Interviewer: The target is an S-protein homolog from Maleae.

Target sequence: MSDAVTVVIENYLWDQSGDSPLKVHCKSKDDDLGVHAVPLADSYEFKFHPNIFRTTLFYCSFEWPGQFHHFDIYDQGRDGGCVLDESVCLWRIQVNGPCRFNGYTGSYDLLYAWKD

Starting minibinder: QRYLDRPLTLDDLDELMRAEPPAGMREFIERLQAAARATGDPNAPAPVDDSPAAQRVYRVLQREYAFLLRRRQ

Here is the predicted structure of the unmutated complex.
């Protein structure tokens, strides 16, 4: 049994109008985690054990007024155990793309483009 | 340390503003600055209301300030 990894998805949509939350829907090969409404500055998290073949994948849709995007929020090859000493992958959802915390630099500097 | 483990003071809020936060976050910081100035003690922690929404934003500010401190090392 591998150590568990926690993915944290934070609504960082500060400059969007209205009070509509970020709707997040994540799935893996075996699981559908359902739709979660995440208010501004709040987070949705889920925990899993990455598989021994290093192929674990969670893919998600992200929706807010006028916007609908996709991104693989966890790709074991890309992300591994994320912040190794805490086994946590910290993501900010921004309009221009999701941005992950980089444990090596101590900042949110891993900006990715939406997968459309 | 991902979060500041003490309350934010007026000086902390001024530094957060200098980092040019997003407009919505800036508006929240301005309200905290005003509340802190109203206490008459520049070293006192900035008061924050206890609503869940305000507490979520305050916690984000504590994280943002912790990031600023780490980048100075």

Designer: Every structure and binding outcome here is a computer prediction, not a measurement.

Interviewer: What does the binder substitution R56K do?

Designer: It ranks worse than the start, so R56 stays. In helix 3, this arginine rests against target P39 and D42, while the lysine mutant cannot be placed reliably. Both are positive, which suggests that arginine's reach or flat end group matters.

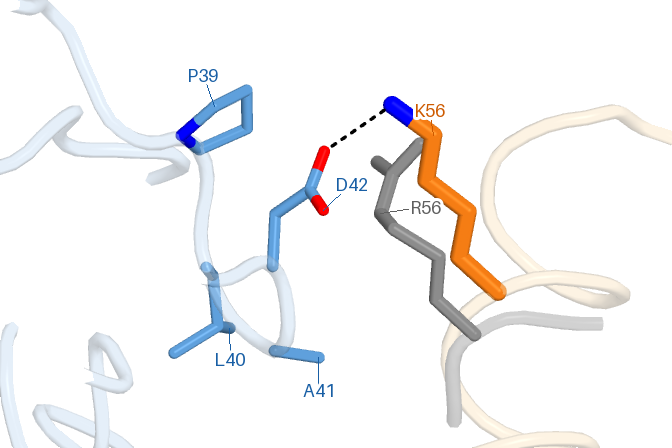
R56K is shown near target P39 and D42, with the old side chain gray, the new one orange and target residues blue. Each close-up shows one of several predicted models, with close polar atoms joined by dashes; the text goes by what most predictions agree on, which may be fewer bonds.

Interviewer: What about F67M, further along helix 3?

Designer: It is expected to help greatly, and becomes the running best. The phenylalanine touches target F101 and Y108, whereas methionine keeps only Y108. A flexible chain may fit more comfortably than a rigid ring, though the contacts alone don't explain the gain.

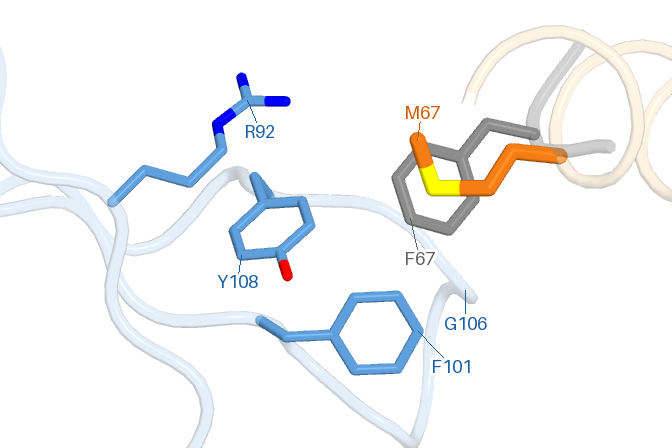
F67M is shown with target R92, F101, G106 and Y108.

Interviewer: And P22V, M25F and V60F together?

Designer: The predicted effect is strongly negative. Before the change, the binder's loop residue P22 lies against target W14, M25 in helix 2 against Y12 and W14, and V60 in helix 3 against A41. Afterwards, no dependable complex emerges. The new rings may crowd the interface, but no substitution can be singled out.

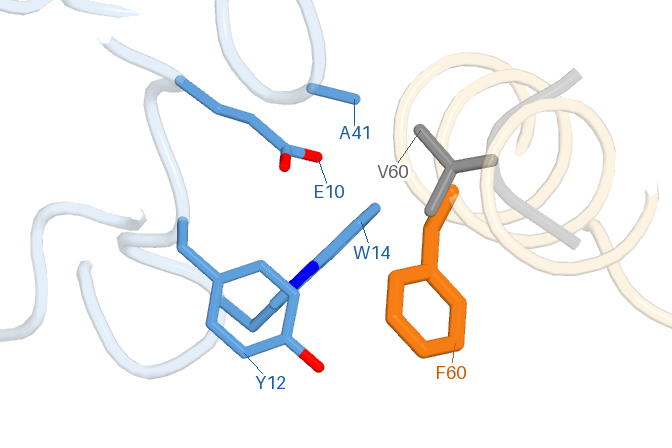
V60F appears beside target Y12, W14 and A41.

Interviewer: How does R70N fare?

Designer: It is predicted to be neutral, and isn't kept. Neither side chain holds a lasting contact with the target from this end of helix 3, which probably explains the indifference.

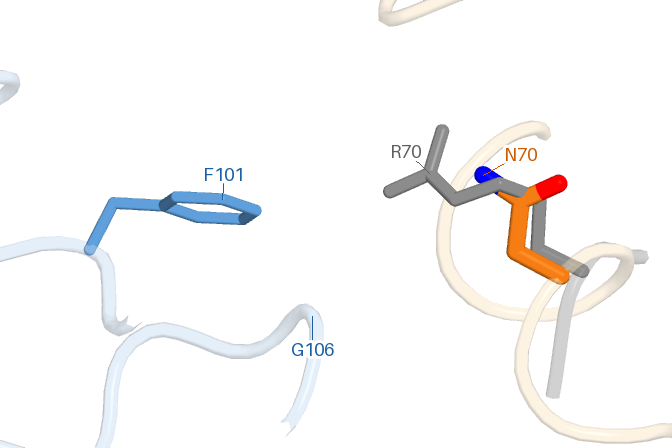
R70N is drawn with target F101 and G106.

Interviewer: What happens with R63I?

Designer: That is predicted to be deleterious. R63, in helix 3, forms a salt bridge with target E10 while sitting near the like-charged target R92. Isoleucine loses the bridge and only grazes R92. Elsewhere, binder R70 gains a hydrogen bond to the target's G106 backbone, while binder R56 loses one to the L40 backbone. The losses seem to outweigh the gain.

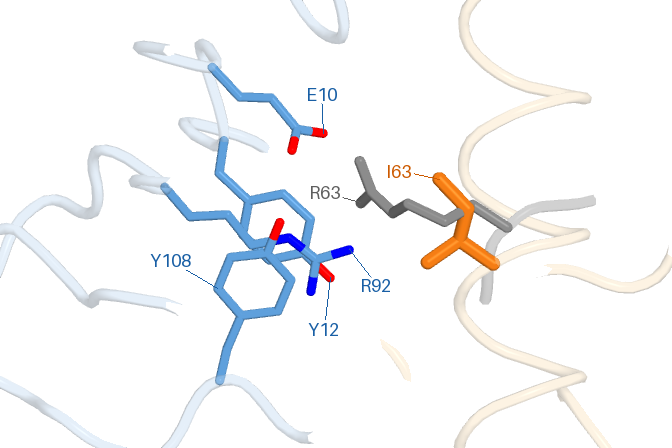
R63I is shown with target E10 and R92.

Interviewer: And reversing that charge, with R63E?

Designer: This mutant ranks worse than the running best. The glutamate sits near target E10, so an attraction probably turns into a repulsion.

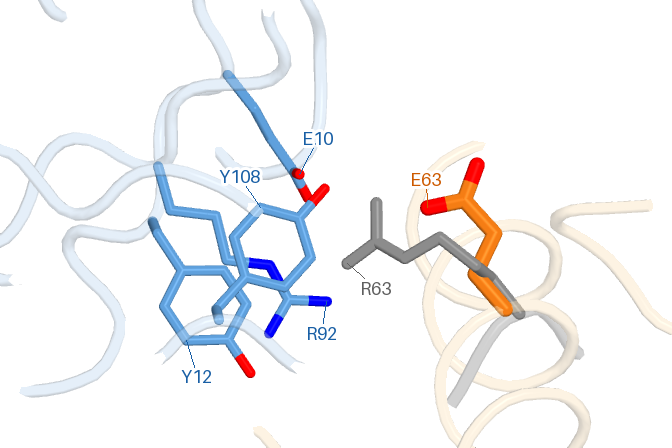
R63E is shown with target E10 and R92.

Interviewer: What about A23Y, M25Y and V57L?

Designer: They are expected to hurt badly. In helix 2, A23 makes a backbone hydrogen bond to target D15 and M25 meets target Y12 and W14, while V57 reaches W14 from helix 3. The mutant's placement is uncertain. All three side chains grow, so crowding is plausible, though its source is unclear.

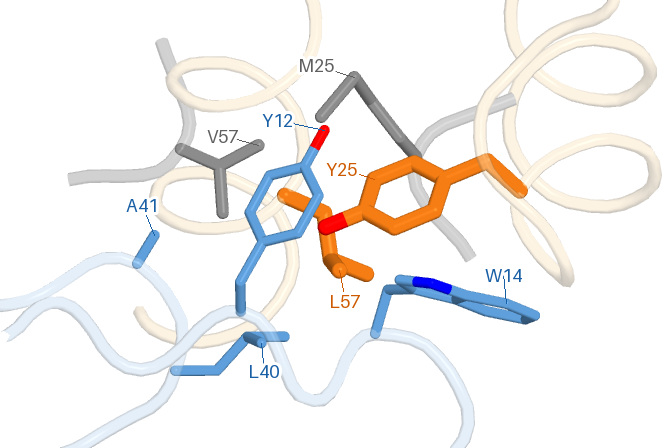
M25Y and V57L appear with target Y12, W14, L40 and A41.

Interviewer: What does R56Y do?

Designer: It is predicted to be very harmful. Arginine lies along target P39 and D42 and hydrogen bonds to the L40 backbone. With tyrosine, no convincing binding mode appears, perhaps because a stiff ring cannot reproduce that arrangement.

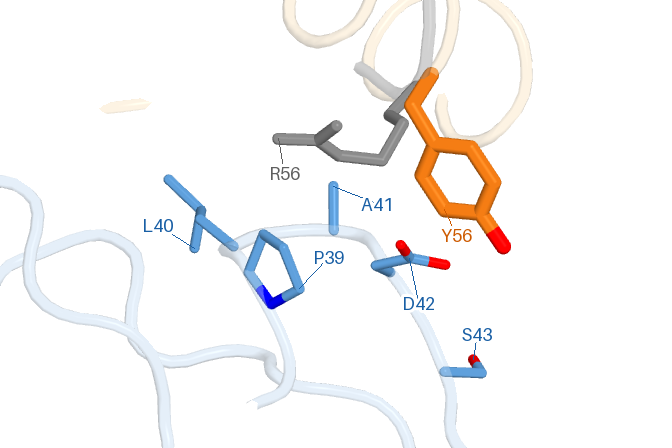
R56Y is overlaid on the earlier pose, near target P39, L40 and D42.

Interviewer: How about R2K, G24A and R70L?

Designer: The predicted effect is negative. Binder loop residue 2 loses its contact with target L90, which binder Q1 takes up. Position 24 in helix 2 keeps its backbone hydrogen bond to target D15, and position 70 still has no stable partner. These small shifts don't clearly explain the decline.

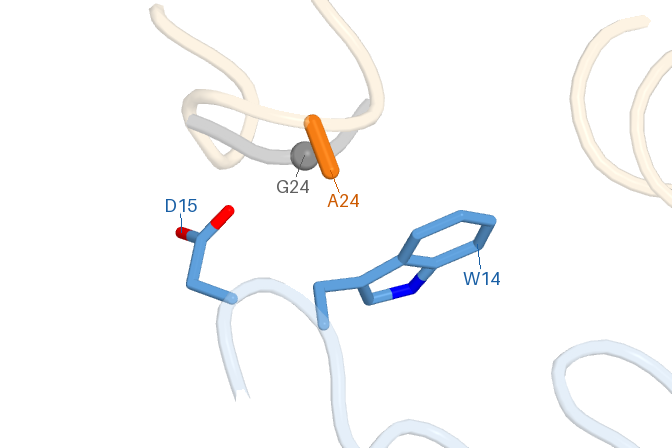
G24A is drawn beside target W14 and D15.

Interviewer: And E64R?

Designer: It ranks far worse. From helix 3, E64 hydrogen bonds to target Y12 and forms a salt bridge with target R92. The mutant has no trustworthy placement, plausibly because arginine sacrifices that pairing and repels R92.

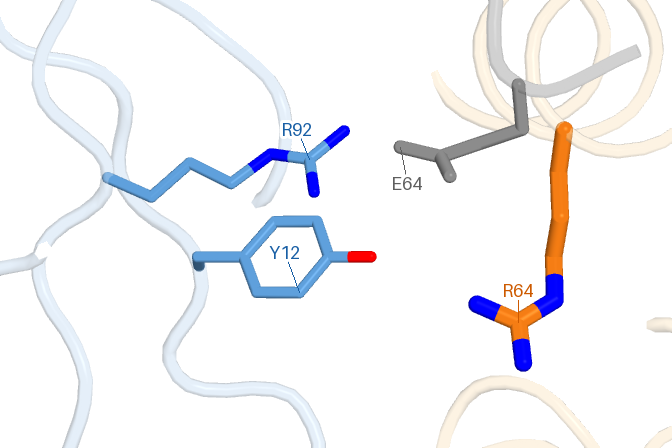
E64R is shown with target Y12 and R92.

Interviewer: What comes of R2Q, A23L and E64Y?

Designer: They are predicted to be strongly deleterious. The original residues engage target L90, D15, Y12 and R92, but the mutant's contacts cannot be assigned reliably. Losing the E64 carboxylate is a reasonable suspect given E64R, although the other substitutions may contribute.

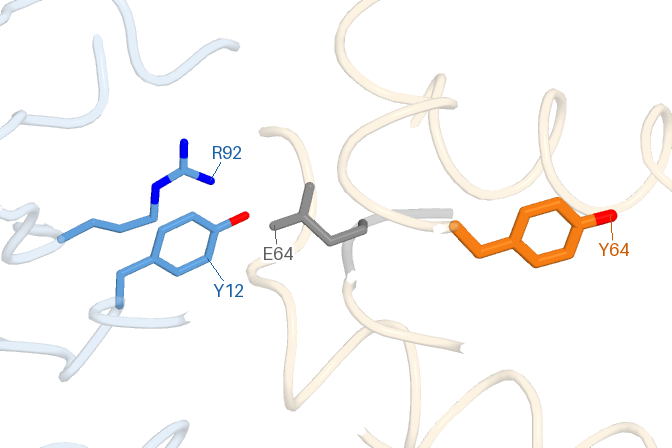
E64Y is overlaid on the earlier pose, beside target Y12 and R92.

Interviewer: And R56E, V60K and R70Q?

Designer: This mutant is expected to hurt severely, and its position on the target is unresolved. R56E could put a negative charge beside target D42, while V60K introduces a charge where valine meets the nonpolar target A41. Either might be costly.

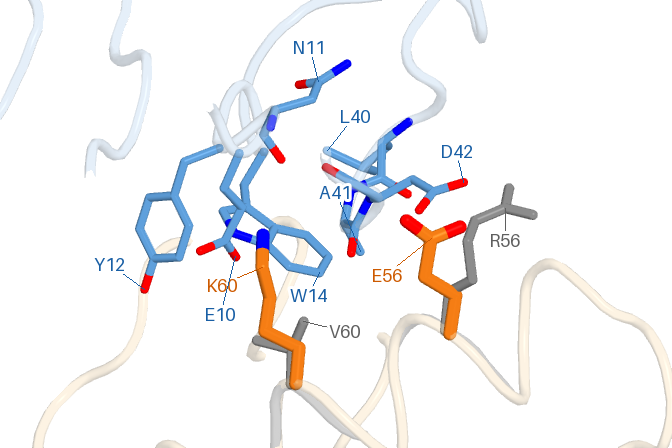
V60K and R56E are overlaid on the earlier pose, near target L40, A41 and D42.

Interviewer: What about R2V, V57M and R63Y?

Designer: The combination ranks far worse, and the binder sits differently. V2 lets go of target L90, while M57 still touches target W14. Y63 trades the salt bridge for packing against target E10, A41 and D42 and a hydrogen bond to S43. These new contacts apparently don't compensate for the rearrangement.

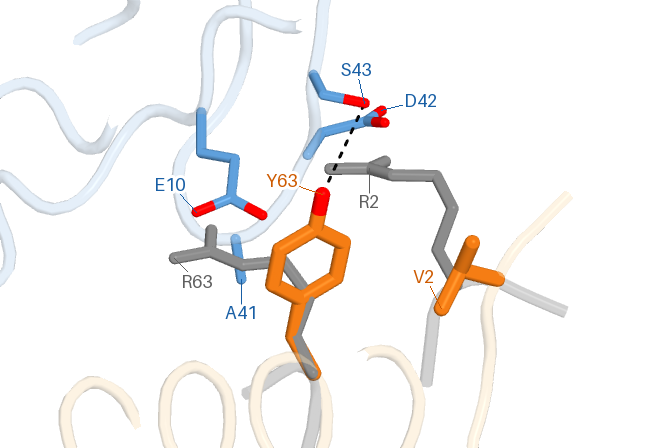
R63Y and R2V are shown with target E10, A41, D42 and S43, the old binder overlaid on the new pose.

Interviewer: How do P22L, A23G and R70Q fare?

Designer: They are predicted to be very harmful. L22 touches target Y12 as well as W14, G23 keeps the backbone bond to target D15, and Q70 stays unengaged. Binder G24 loses its bond to D15, however. Binder Q1 replaces R2 against target L90 and hydrogen bonds to target Y108. Removing proline and adding glycine may loosen the start of helix 2.

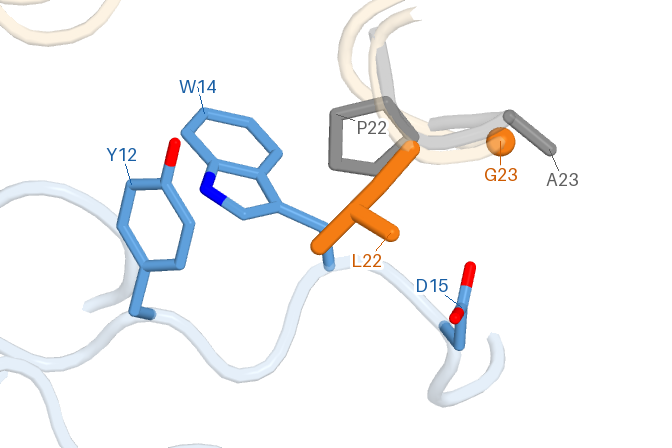
P22L and A23G appear with target Y12, W14 and D15.

Interviewer: And P22A, G24K and E64V?

Designer: The predicted effect is sharply negative, with no credible complex. Alanine offers target W14 less surface than proline, lysine adds bulk near target D15, and valine cannot make E64's polar bonds to target Y12 and R92. Any of these could contribute.

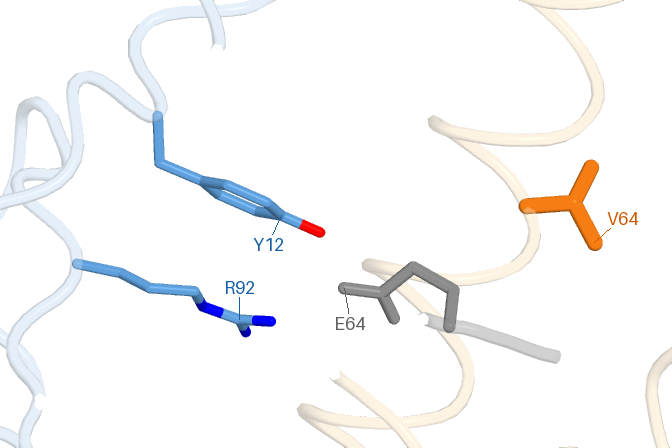
E64V is overlaid on the earlier pose, near target Y12 and R92.

Interviewer: What about A23K, V57Y and R63E?

Designer: Together they are predicted to be beneficial, giving a new running best. K23 keeps the backbone bond to target D15. Y57 retains valine's contact with target W14 and extends to L40 and A41, and binder V60 now touches W14 too. E63 gives up arginine's bridge to target E10 and stays near that like charge, but pairs with target R92. Since R63E alone ranks worse, its companions may offset its cost or enable the new bridge. None can take sole credit.

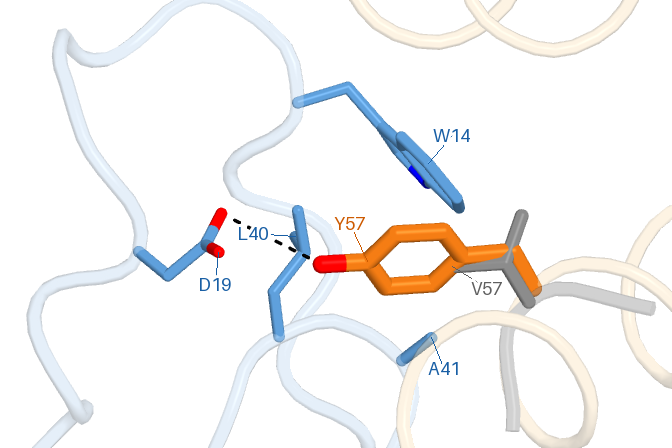
V57Y is shown with target W14, D19, L40 and A41.

Interviewer: Which design is best overall?

Designer: The one carrying F67M, A23K, V57Y and R63E, which ranks far better than the start and has a confidently predicted interface.

Final sequence: QRYLDRPLTLDDLDELMRAEPPKGMREFIERLQAAARATGDPNAPAPVDDSPAAQRYYRVLQEEYAMLLRRRQ

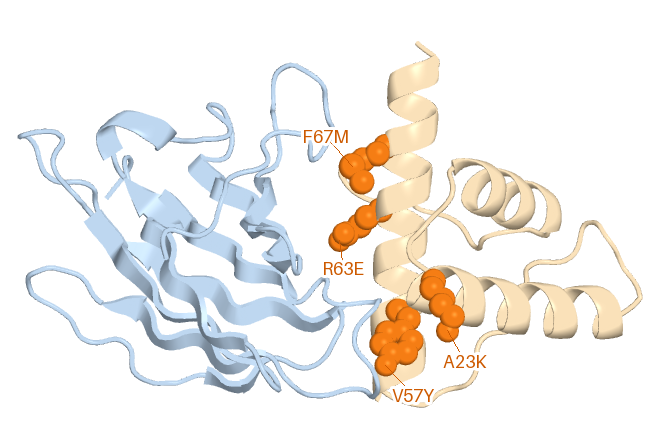
The final complex shows the target in pale blue, the binder in pale orange and the substituted side chains as orange spheres.

Interviewer: So what does this target want from a binder?

Designer: The predictions favor nonpolar cover over target Y12, W14, L40 and A41, supplied by binder P22, M25, a compact V60 and, in the best combination, an aromatic Y57. Binder positions 23 and 24 hold target D15 through the backbone, so local shape probably matters there. Against target Y108, methionine is preferred to phenylalanine at 67.

They also favor arginine at 56, along target P39 to D42, and glutamate at 64, for target Y12 and R92. Position 63 seems to suit a charge that finds a partner: arginine with target E10, or glutamate with target R92 when accompanied by K23 and Y57. Position 70 tolerates asparagine. The predictions discourage replacing R56 or E64, and disfavor the combinations that remove P22, put rings at 25, or bring bulk or charge to 60.